This site asks a binder to do two jobs at once. It has greasy patches that want to be covered, and close beside them sit positively charged side chains, with a few acidic ones mixed in. Cover the grease carelessly and you strand a charge; chase the charges and you lose the hydrophobic packing. The target is a DUF2693 domain-containing protein, and the binder is a nanobody. Structures and binding effects here are all computational predictions; nothing was measured in the lab.

Target sequence: MKRTDLSIIMRTAWQMCRATGVTFAECLHKAWQVFKLKIKMRAGIVQFFYLKSSTGELRQAFGTLKDDLCPETKGDDRKPNKHLVTYYDTVAEGWRSFRMFNFVKVI

Starting nanobody: QVKLEESGGGLVQAGGSLRLSCAASERSFSRYASAWFRQAPGAEREFVAVIAARTGRIYYADSVKGRFTISRDNAKVTVYLQMNNLKREDTAVYFCAVIEVRIYGDDPVYEFYWGQGTQVTVSS

A model of the two together, with the target as the first chain:
């Protein structure tokens, strides 16, 4: 693990803690899970679960961030949001996002 | 309601090949992603391969890429999985699925229609 990776994870955890009011320890655990998820999605397709913010319902995803698996991008989906994880869903055939804290698990 | 029936499973030695078929009772795949999943004993059902509904683009799980080929015949409404260079870790019940995707705002909702499953056993 590189120092820049740890810095990103710690900053992410702190931002979650402020946004959610959840303990730093829980936010740190979640930040680690999301960091690992993004690494896996850059390598291929990941089957994972998250909770939908508006309903609390469990959602399944088949997401990737690998360049050759994603369609050519145009327009404004590229805007970063520090509270969201954005990925290309191979089943929905579109770019999707979920709130980072709502991540549940990888299959 | 879509009904699916898999066939082609069985016992095969490591390094061997099998071809799975999945016949649908409906008239068309046009609204569905077509997929194969598998479930080993004590594990969750995991993604193997998919043909996307709209674009027809094909995606594979990393563990099978280069060894498995998904295809479908729209006229026969049948999905196939050609499995080559089989390994012991490929042992599982394989499930055919078709998946209807409904998008409500930014929230995809998937409706799965599953086959009964067909056993694939790879011996050493």

Numbering simply runs along each chain, not by an antibody scheme. On the target, Ile45, Phe62, Leu69, Val91 and Ala92 supply much of the greasy surface. Lys52, Arg59, Arg96 and Lys105 are the positive side, and Asp89 and Glu93 the negative. Each mutant below was built on the incumbent, meaning the best design so far, and compared with it.

Mutant 1: Tyr110→Met

When Tyr110→Met was applied, contact with the target was predicted to strengthen, so this mutant became the incumbent. Tyr110, in the binder's CDR3, had packed against the target's Phe62, Val91 and Ala92 and hydrogen-bonded to Asp89. Met110 gave up that hydrogen bond but kept the packing. Elsewhere in the loop, the binder's Asp107 picked up modelled salt bridges with Lys52 and Arg96. Methionine is flexible and nonpolar, which probably suits this greasy patch.

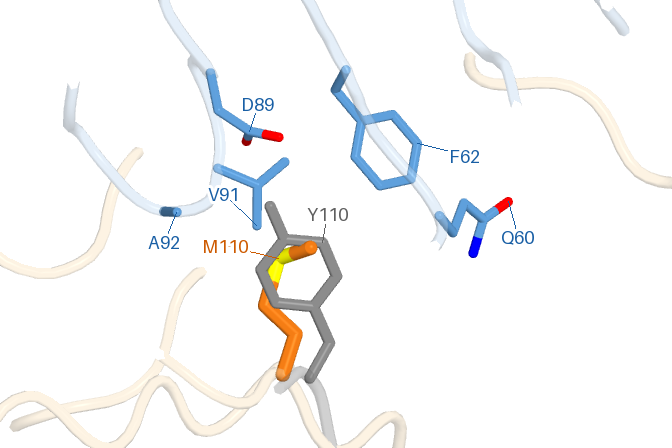
Tyr110→Met in close-up: old side chain gray, new one orange, and target residues Gln60, Phe62, Asp89, Val91 and Ala92 blue. Throughout, dashed lines are the polar contacts of just the one model drawn; the text follows the consensus of the predictions, so the two can differ.

Mutant 2: Arg57→Met

Once Arg57→Met was introduced, the interaction between this binder and the target was predicted to weaken sharply, and the incumbent stayed. Arg57 is in CDR2, where its side chain had hydrogen-bonded to the target backbone at Asp68 and packed on Leu69. The model could not place the Met57 mutant with confidence, so there are no new contacts to read. Methionine can cover a leucine, but it can't replace arginine's polar hydrogen bonding, and that is the likely cost.

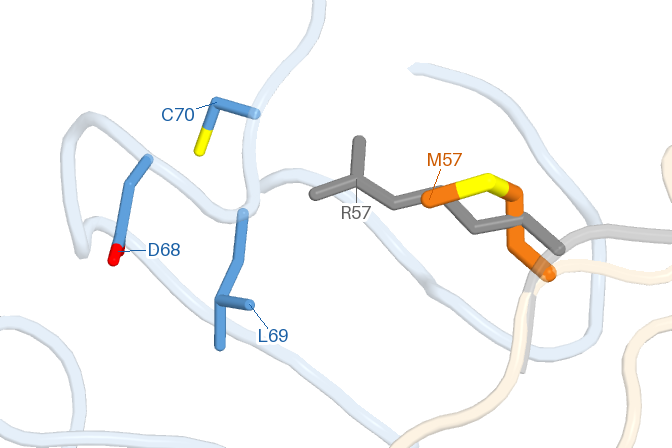
Arg57→Met in close-up, with target residues Asp68, Leu69 and Cys70.

Mutant 3: Phe112→Ile

Phe112→Ile appeared to impair binding to the target badly, according to the prediction, and was not carried forward. Phe112, near the end of CDR3, had packed on the target's Phe62. With Ile112 the complex no longer settled into a trustworthy arrangement. Isoleucine is still hydrophobic, so greasiness alone was apparently not enough; the loss of the flat aromatic ring is a reasonable suspect.

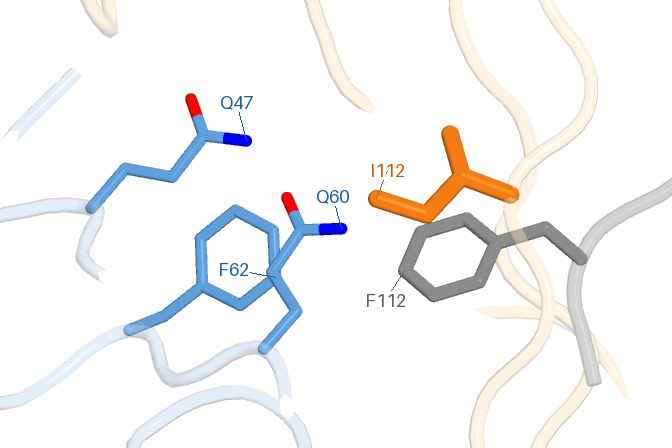
Phe112→Ile in close-up, with target residues Gln47, Gln60 and Phe62.

Mutant 4: Asp107→Arg

When you put Asp107→Arg into the binder, predicted affinity for the target fell, though not as drastically as in some other mutants. The incumbent stayed. Asp107 in CDR3 had formed salt bridges with the target's Lys52, Arg59 and Arg96. Arg107 held no lasting contact with the target at all. The likely reason is plain charge: a positive side chain had replaced a negative one in a positive neighborhood.

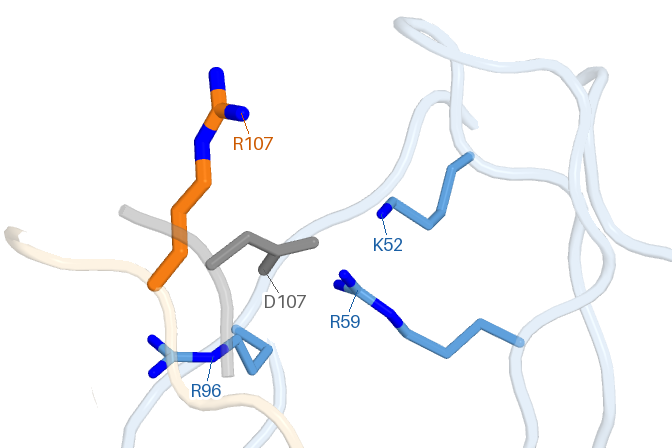
Asp107→Arg in close-up, with target residues Lys52, Arg59 and Arg96.

Mutant 5: Met110→Asn

When Met110→Asn was applied, contact with the target was predicted to weaken severely, so Met110 was kept. In the incumbent, Met110 covered the target's Phe62, Val91 and Ala92. The Asn110 mutant gave no reliable modelled complex. Asparagine is shorter and polar, so it probably can't bury itself against that patch the way methionine or the original tyrosine could.

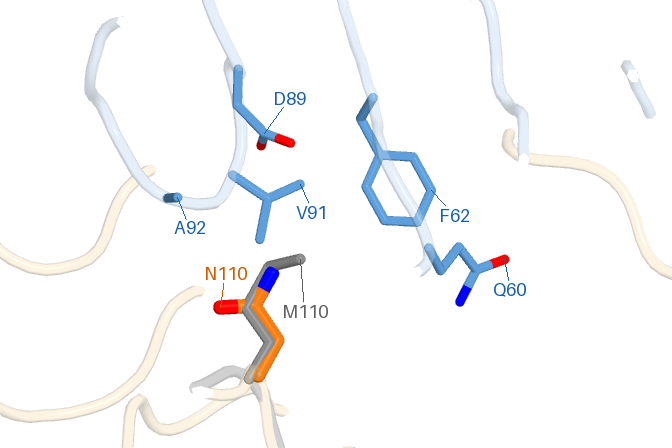
Met110→Asn in close-up, the variant laid onto the earlier design's pose, with target residues Gln60, Phe62, Asp89, Val91 and Ala92.

Mutant 6: Asp107→Asn

Once Asp107→Asn was introduced, the interaction between this binder and the target was predicted to weaken drastically, and the incumbent was unchanged. This is a gentle swap in size, but it removes the negative charge that had paired with the target's Lys52, Arg59 and Arg96. No dependable pose came back for Asn107. Losing the charge is the probable problem, although charge alone doesn't explain why this neutral residue ranked below the positive arginine tried earlier.

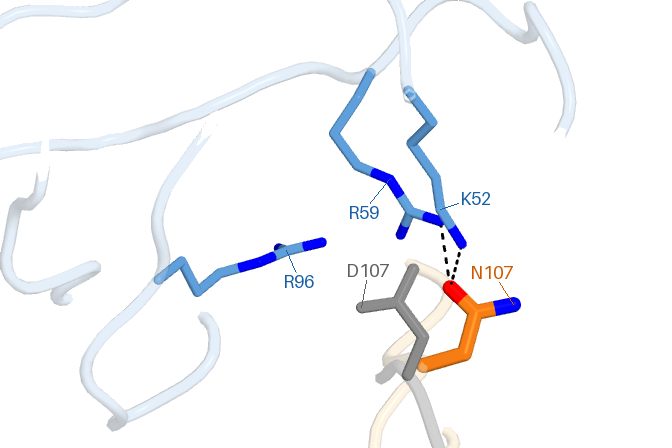
Asp107→Asn in close-up, with target residues Lys52, Arg59 and Arg96.

Mutant 7: Ala53→Pro

Ala53→Pro appeared to impair binding to the target heavily in the prediction, and it was dropped. Ala53 is in CDR2, and its contribution came from its backbone, which hydrogen-bonded to the target's Glu93. With Pro53, the modelled complex lost its confidence. Proline's ring restricts the backbone, so the mutation probably disturbed the very part of the residue that was doing the work.

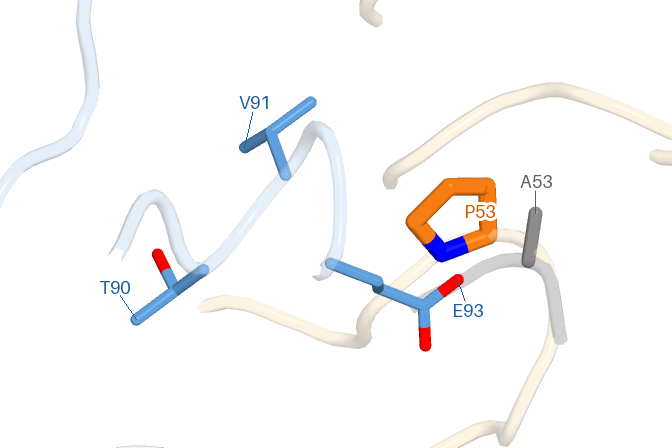
Ala53→Pro in close-up, with target residues Thr90, Val91 and Glu93.

Mutant 8: Thr55→Glu

When you put Thr55→Glu into the binder, predicted affinity for the target fell steeply. The incumbent stayed. Thr55, also in CDR2, had hydrogen-bonded to the target's Glu93 through both its backbone and its side chain. The model offered no firm placement for Glu55. The new side chain is larger and negatively charged, and it would sit near an acidic target residue, so repulsion is the likeliest reason.

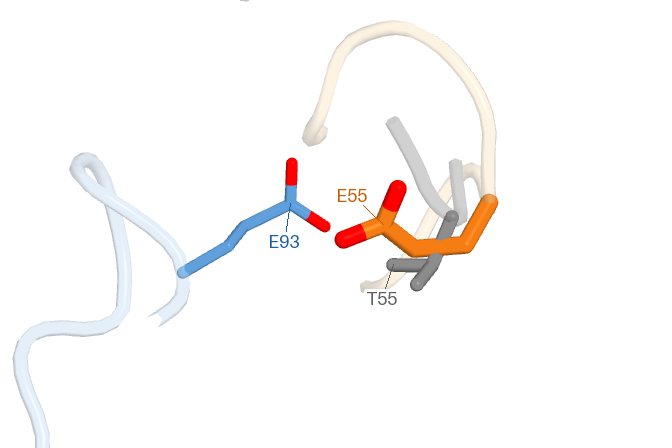
Thr55→Glu in close-up, the variant laid onto the earlier design's pose, with target residue Glu93.

Mutant 9: Phe112→Met

When Phe112→Met was applied, contact with the target was predicted to weaken greatly, and Phe112 was retained. The phenylalanine had been packing on the target's Phe62; the Met112 mutant yielded no pose worth trusting. Methionine did well at position 110 but not here. Since isoleucine had failed at this position too, an aromatic ring seems to be what matters.

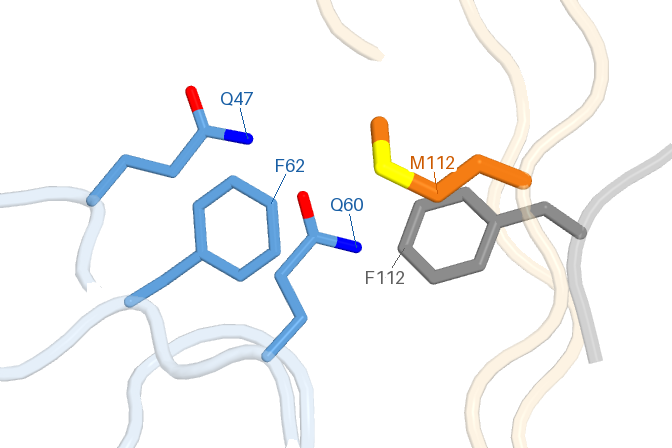
Phe112→Met in close-up, with target residues Gln47, Gln60 and Phe62.

Mutant 10: Gly56→Phe

Once Gly56→Phe was introduced, the interaction between this binder and the target was predicted to weaken profoundly. The incumbent stayed. Gly56 in CDR2 had only a marginal contact with the target's Glu93, so there was little to lose directly, and the contacts don't explain the size of the drop. Phe56 came without a confident complex. Swapping the smallest residue for a bulky one may have upset the loop, but that is a guess.

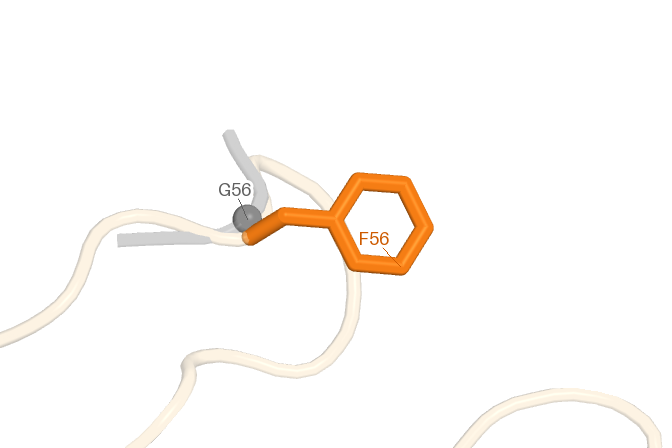
Gly56→Phe in close-up; no target residue is close enough to be drawn.

Mutant 11: Pro108→Ala

Pro108→Ala appeared to have no real effect on binding to the target, as far as the prediction could tell, so the incumbent was kept. Pro108 in CDR3 had packed on the target's Arg96. Ala108 lost that packing but made a backbone hydrogen bond to the same arginine. One modest contact seems to have stood in for another.

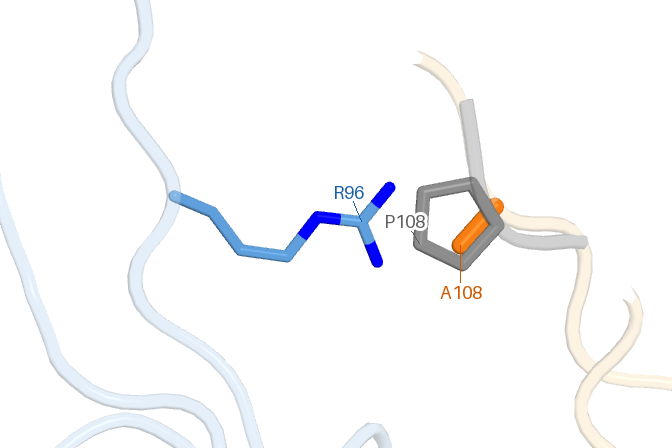
Pro108→Ala in close-up, with target residue Arg96.

Mutant 12: Ala52→Ser

When you put Ala52→Ser into the binder, predicted affinity for the target fell a long way, and Ala52 stayed. This CDR2 alanine had packed on the target's Glu93. The Ser52 mutant had no clearly defined pose. Serine is nearly as small, so the added polarity is the obvious difference, but the contacts don't show why so slight a change should cost so much.

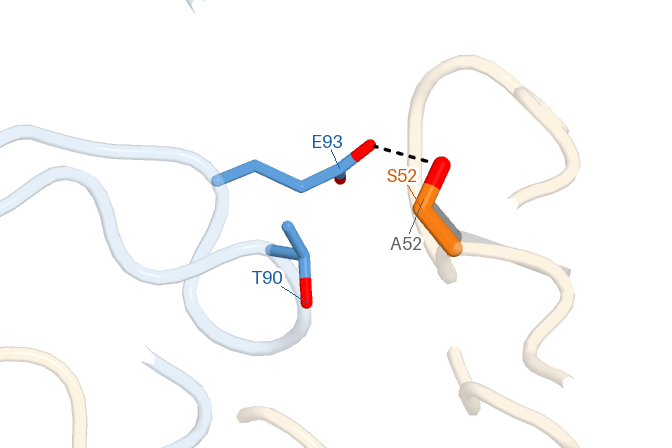
Ala52→Ser in close-up, with target residues Thr90 and Glu93.

Mutant 13: Ile103→Tyr

When Ile103→Tyr was applied, contact with the target was predicted to strengthen, and this mutant became the incumbent. Oddly, neither residue explains it. Ile103 in CDR3 had no lasting contact with the target, and neither did Tyr103 in this model. The gain might have come indirectly, through the loop, but nothing in the contacts confirms that.

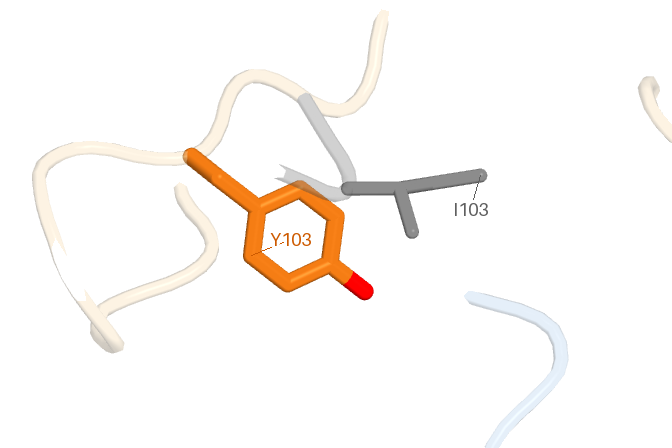
Ile103→Tyr in close-up, the old binder laid onto the new pose; no target residue is close enough to be drawn.

Mutant 14: Pro108→Phe

Once Pro108→Phe was introduced, the interaction between this binder and the target was predicted to strengthen, making this the new incumbent. Pro108 had packed on the target's Arg96, with a backbone hydrogen bond to Arg59. Phe108 kept both and also packed on Arg59 and Ala92. A larger aromatic side chain simply covers more surface, which is probably why it beat proline here.

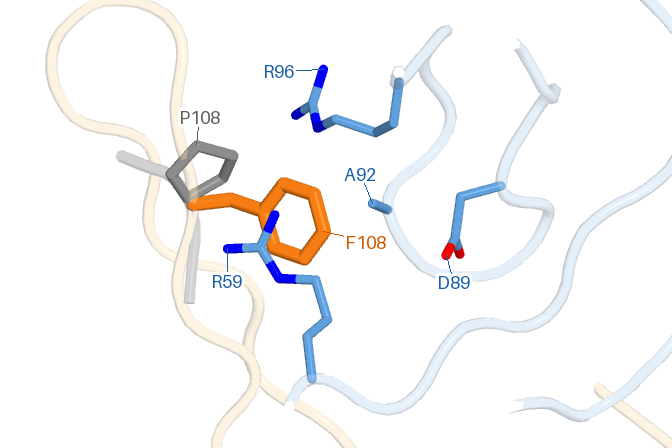
Pro108→Phe in close-up, with target residues Arg59, Asp89, Ala92 and Arg96.

Mutant 15: Ala52→Glu

Ala52→Glu appeared to impair binding to the target very strongly in the prediction, and the incumbent was untouched. Ala52 had been packing on the target's Glu93. Glu52 left the model without a convincing complex. It brings bulk and a negative charge towards an acidic residue, which likely hurts. Serine had failed here as well without any charge, so repulsion can't be the whole story at this position.

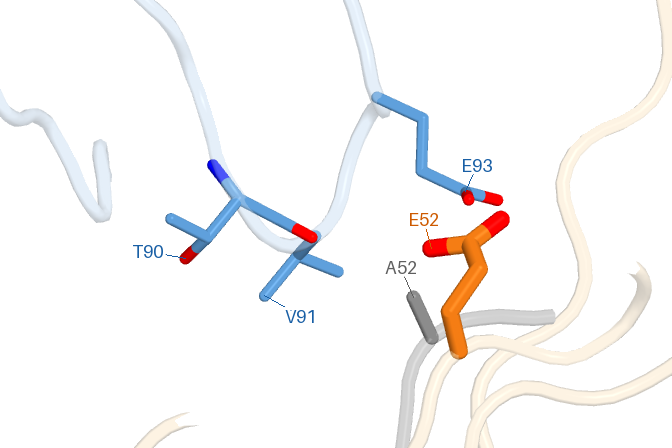
Ala52→Glu in close-up, the variant laid onto the earlier design's pose, with target residues Thr90, Val91 and Glu93.

Mutant 16: Tyr59→Asp

When you put Tyr59→Asp into the binder, predicted affinity for the target fell dramatically. The incumbent stayed. Tyr59, at the CDR2 end of the interface, had packed on the target's Ile45, Leu69 and Thr90. Asp59 gave no pose to rely on. A small charged side chain can't cover that largely hydrophobic surface as a tyrosine does, and this is the probable reason.

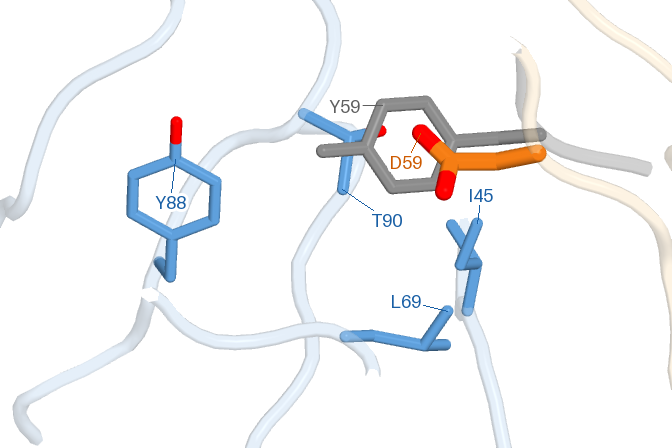
Tyr59→Asp in close-up, with target residues Ile45, Leu69, Tyr88 and Thr90.

Mutant 17: Phe108→Asp

When Phe108→Asp was applied, contact with the target was predicted to persist at about the same strength, so Phe108 was kept. Phe108 had packed on the target's Arg59, Ala92 and Arg96. Asp108 instead formed salt bridges with Arg59 and Arg96, and its backbone hydrogen bond moved from Arg59 to Lys52. Meanwhile, the binder's Asp107 lost its salt bridge with Arg59 but packed on Lys52, and Met110 lost its packing on Phe62. New charge pairing probably offset the lost packing.

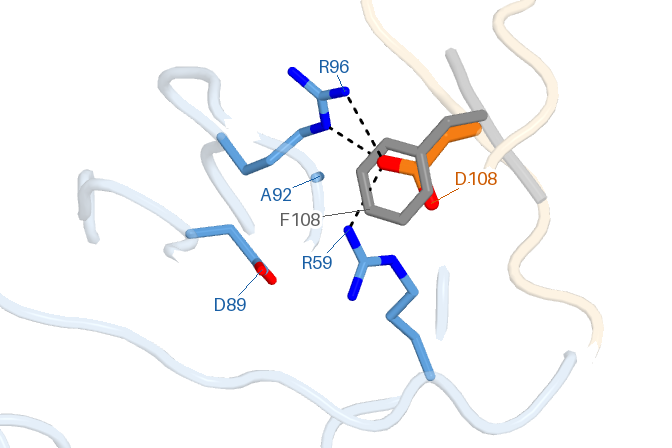
Phe108→Asp in close-up, with target residues Arg59, Asp89, Ala92 and Arg96.

Where it ended up

The overall best was mutant 14, which carried Tyr110→Met, Ile103→Tyr and Pro108→Phe. It was predicted to bind far better than the starting nanobody. In its final model, Tyr103's side chain also hydrogen-bonded to the target backbone at Ala92, a contact not seen when that mutation first went in.

Final nanobody: QVKLEESGGGLVQAGGSLRLSCAASERSFSRYASAWFRQAPGAEREFVAVIAARTGRIYYADSVKGRFTISRDNAKVTVYLQMNNLKREDTAVYFCAVIEVRYYGDDFVMEFYWGQGTQVTVSS

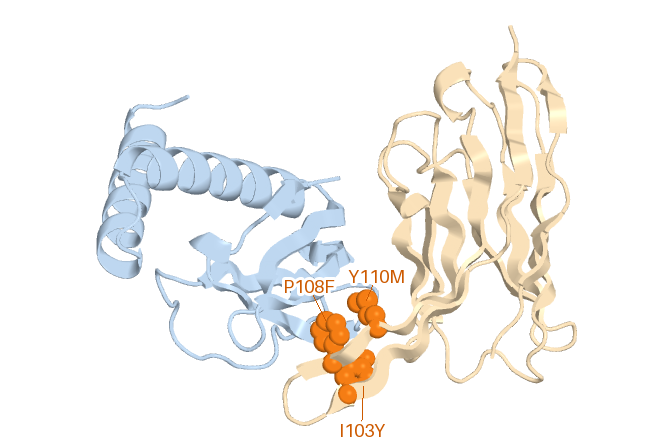
The whole final complex, target pale blue and binder pale orange, with the side chains that differ from the start as orange spheres.

What this target wants from a binder

The predictions favor a nonpolar side chain at 110, against Phe62, Val91 and Ala92: methionine beat tyrosine, and asparagine failed. Position 112 favors phenylalanine over isoleucine or methionine, which points to an aromatic ring against Phe62. Tyr59 looks like another anchor, over Ile45 and Leu69, though only aspartate was tried against it.

Among the positive residues Lys52, Arg59 and Arg96, keep an acid at 107; neither a neutral nor a positive replacement held up. Position 108 is more forgiving. Phenylalanine and aspartate came out about level, by packing and by charge pairing respectively, while proline and alanine were level with each other in an earlier background.

In CDR2, keep Arg57 for its hydrogen bonding near Asp68 and Leu69. Around Glu93, the predictions favor leaving Ala52, Ala53, Thr55 and Gly56 alone: avoid added acid at 52 or 55, proline at 53 and bulk at 56. Tyrosine at 103 is worth keeping, but the reason for its benefit remains open.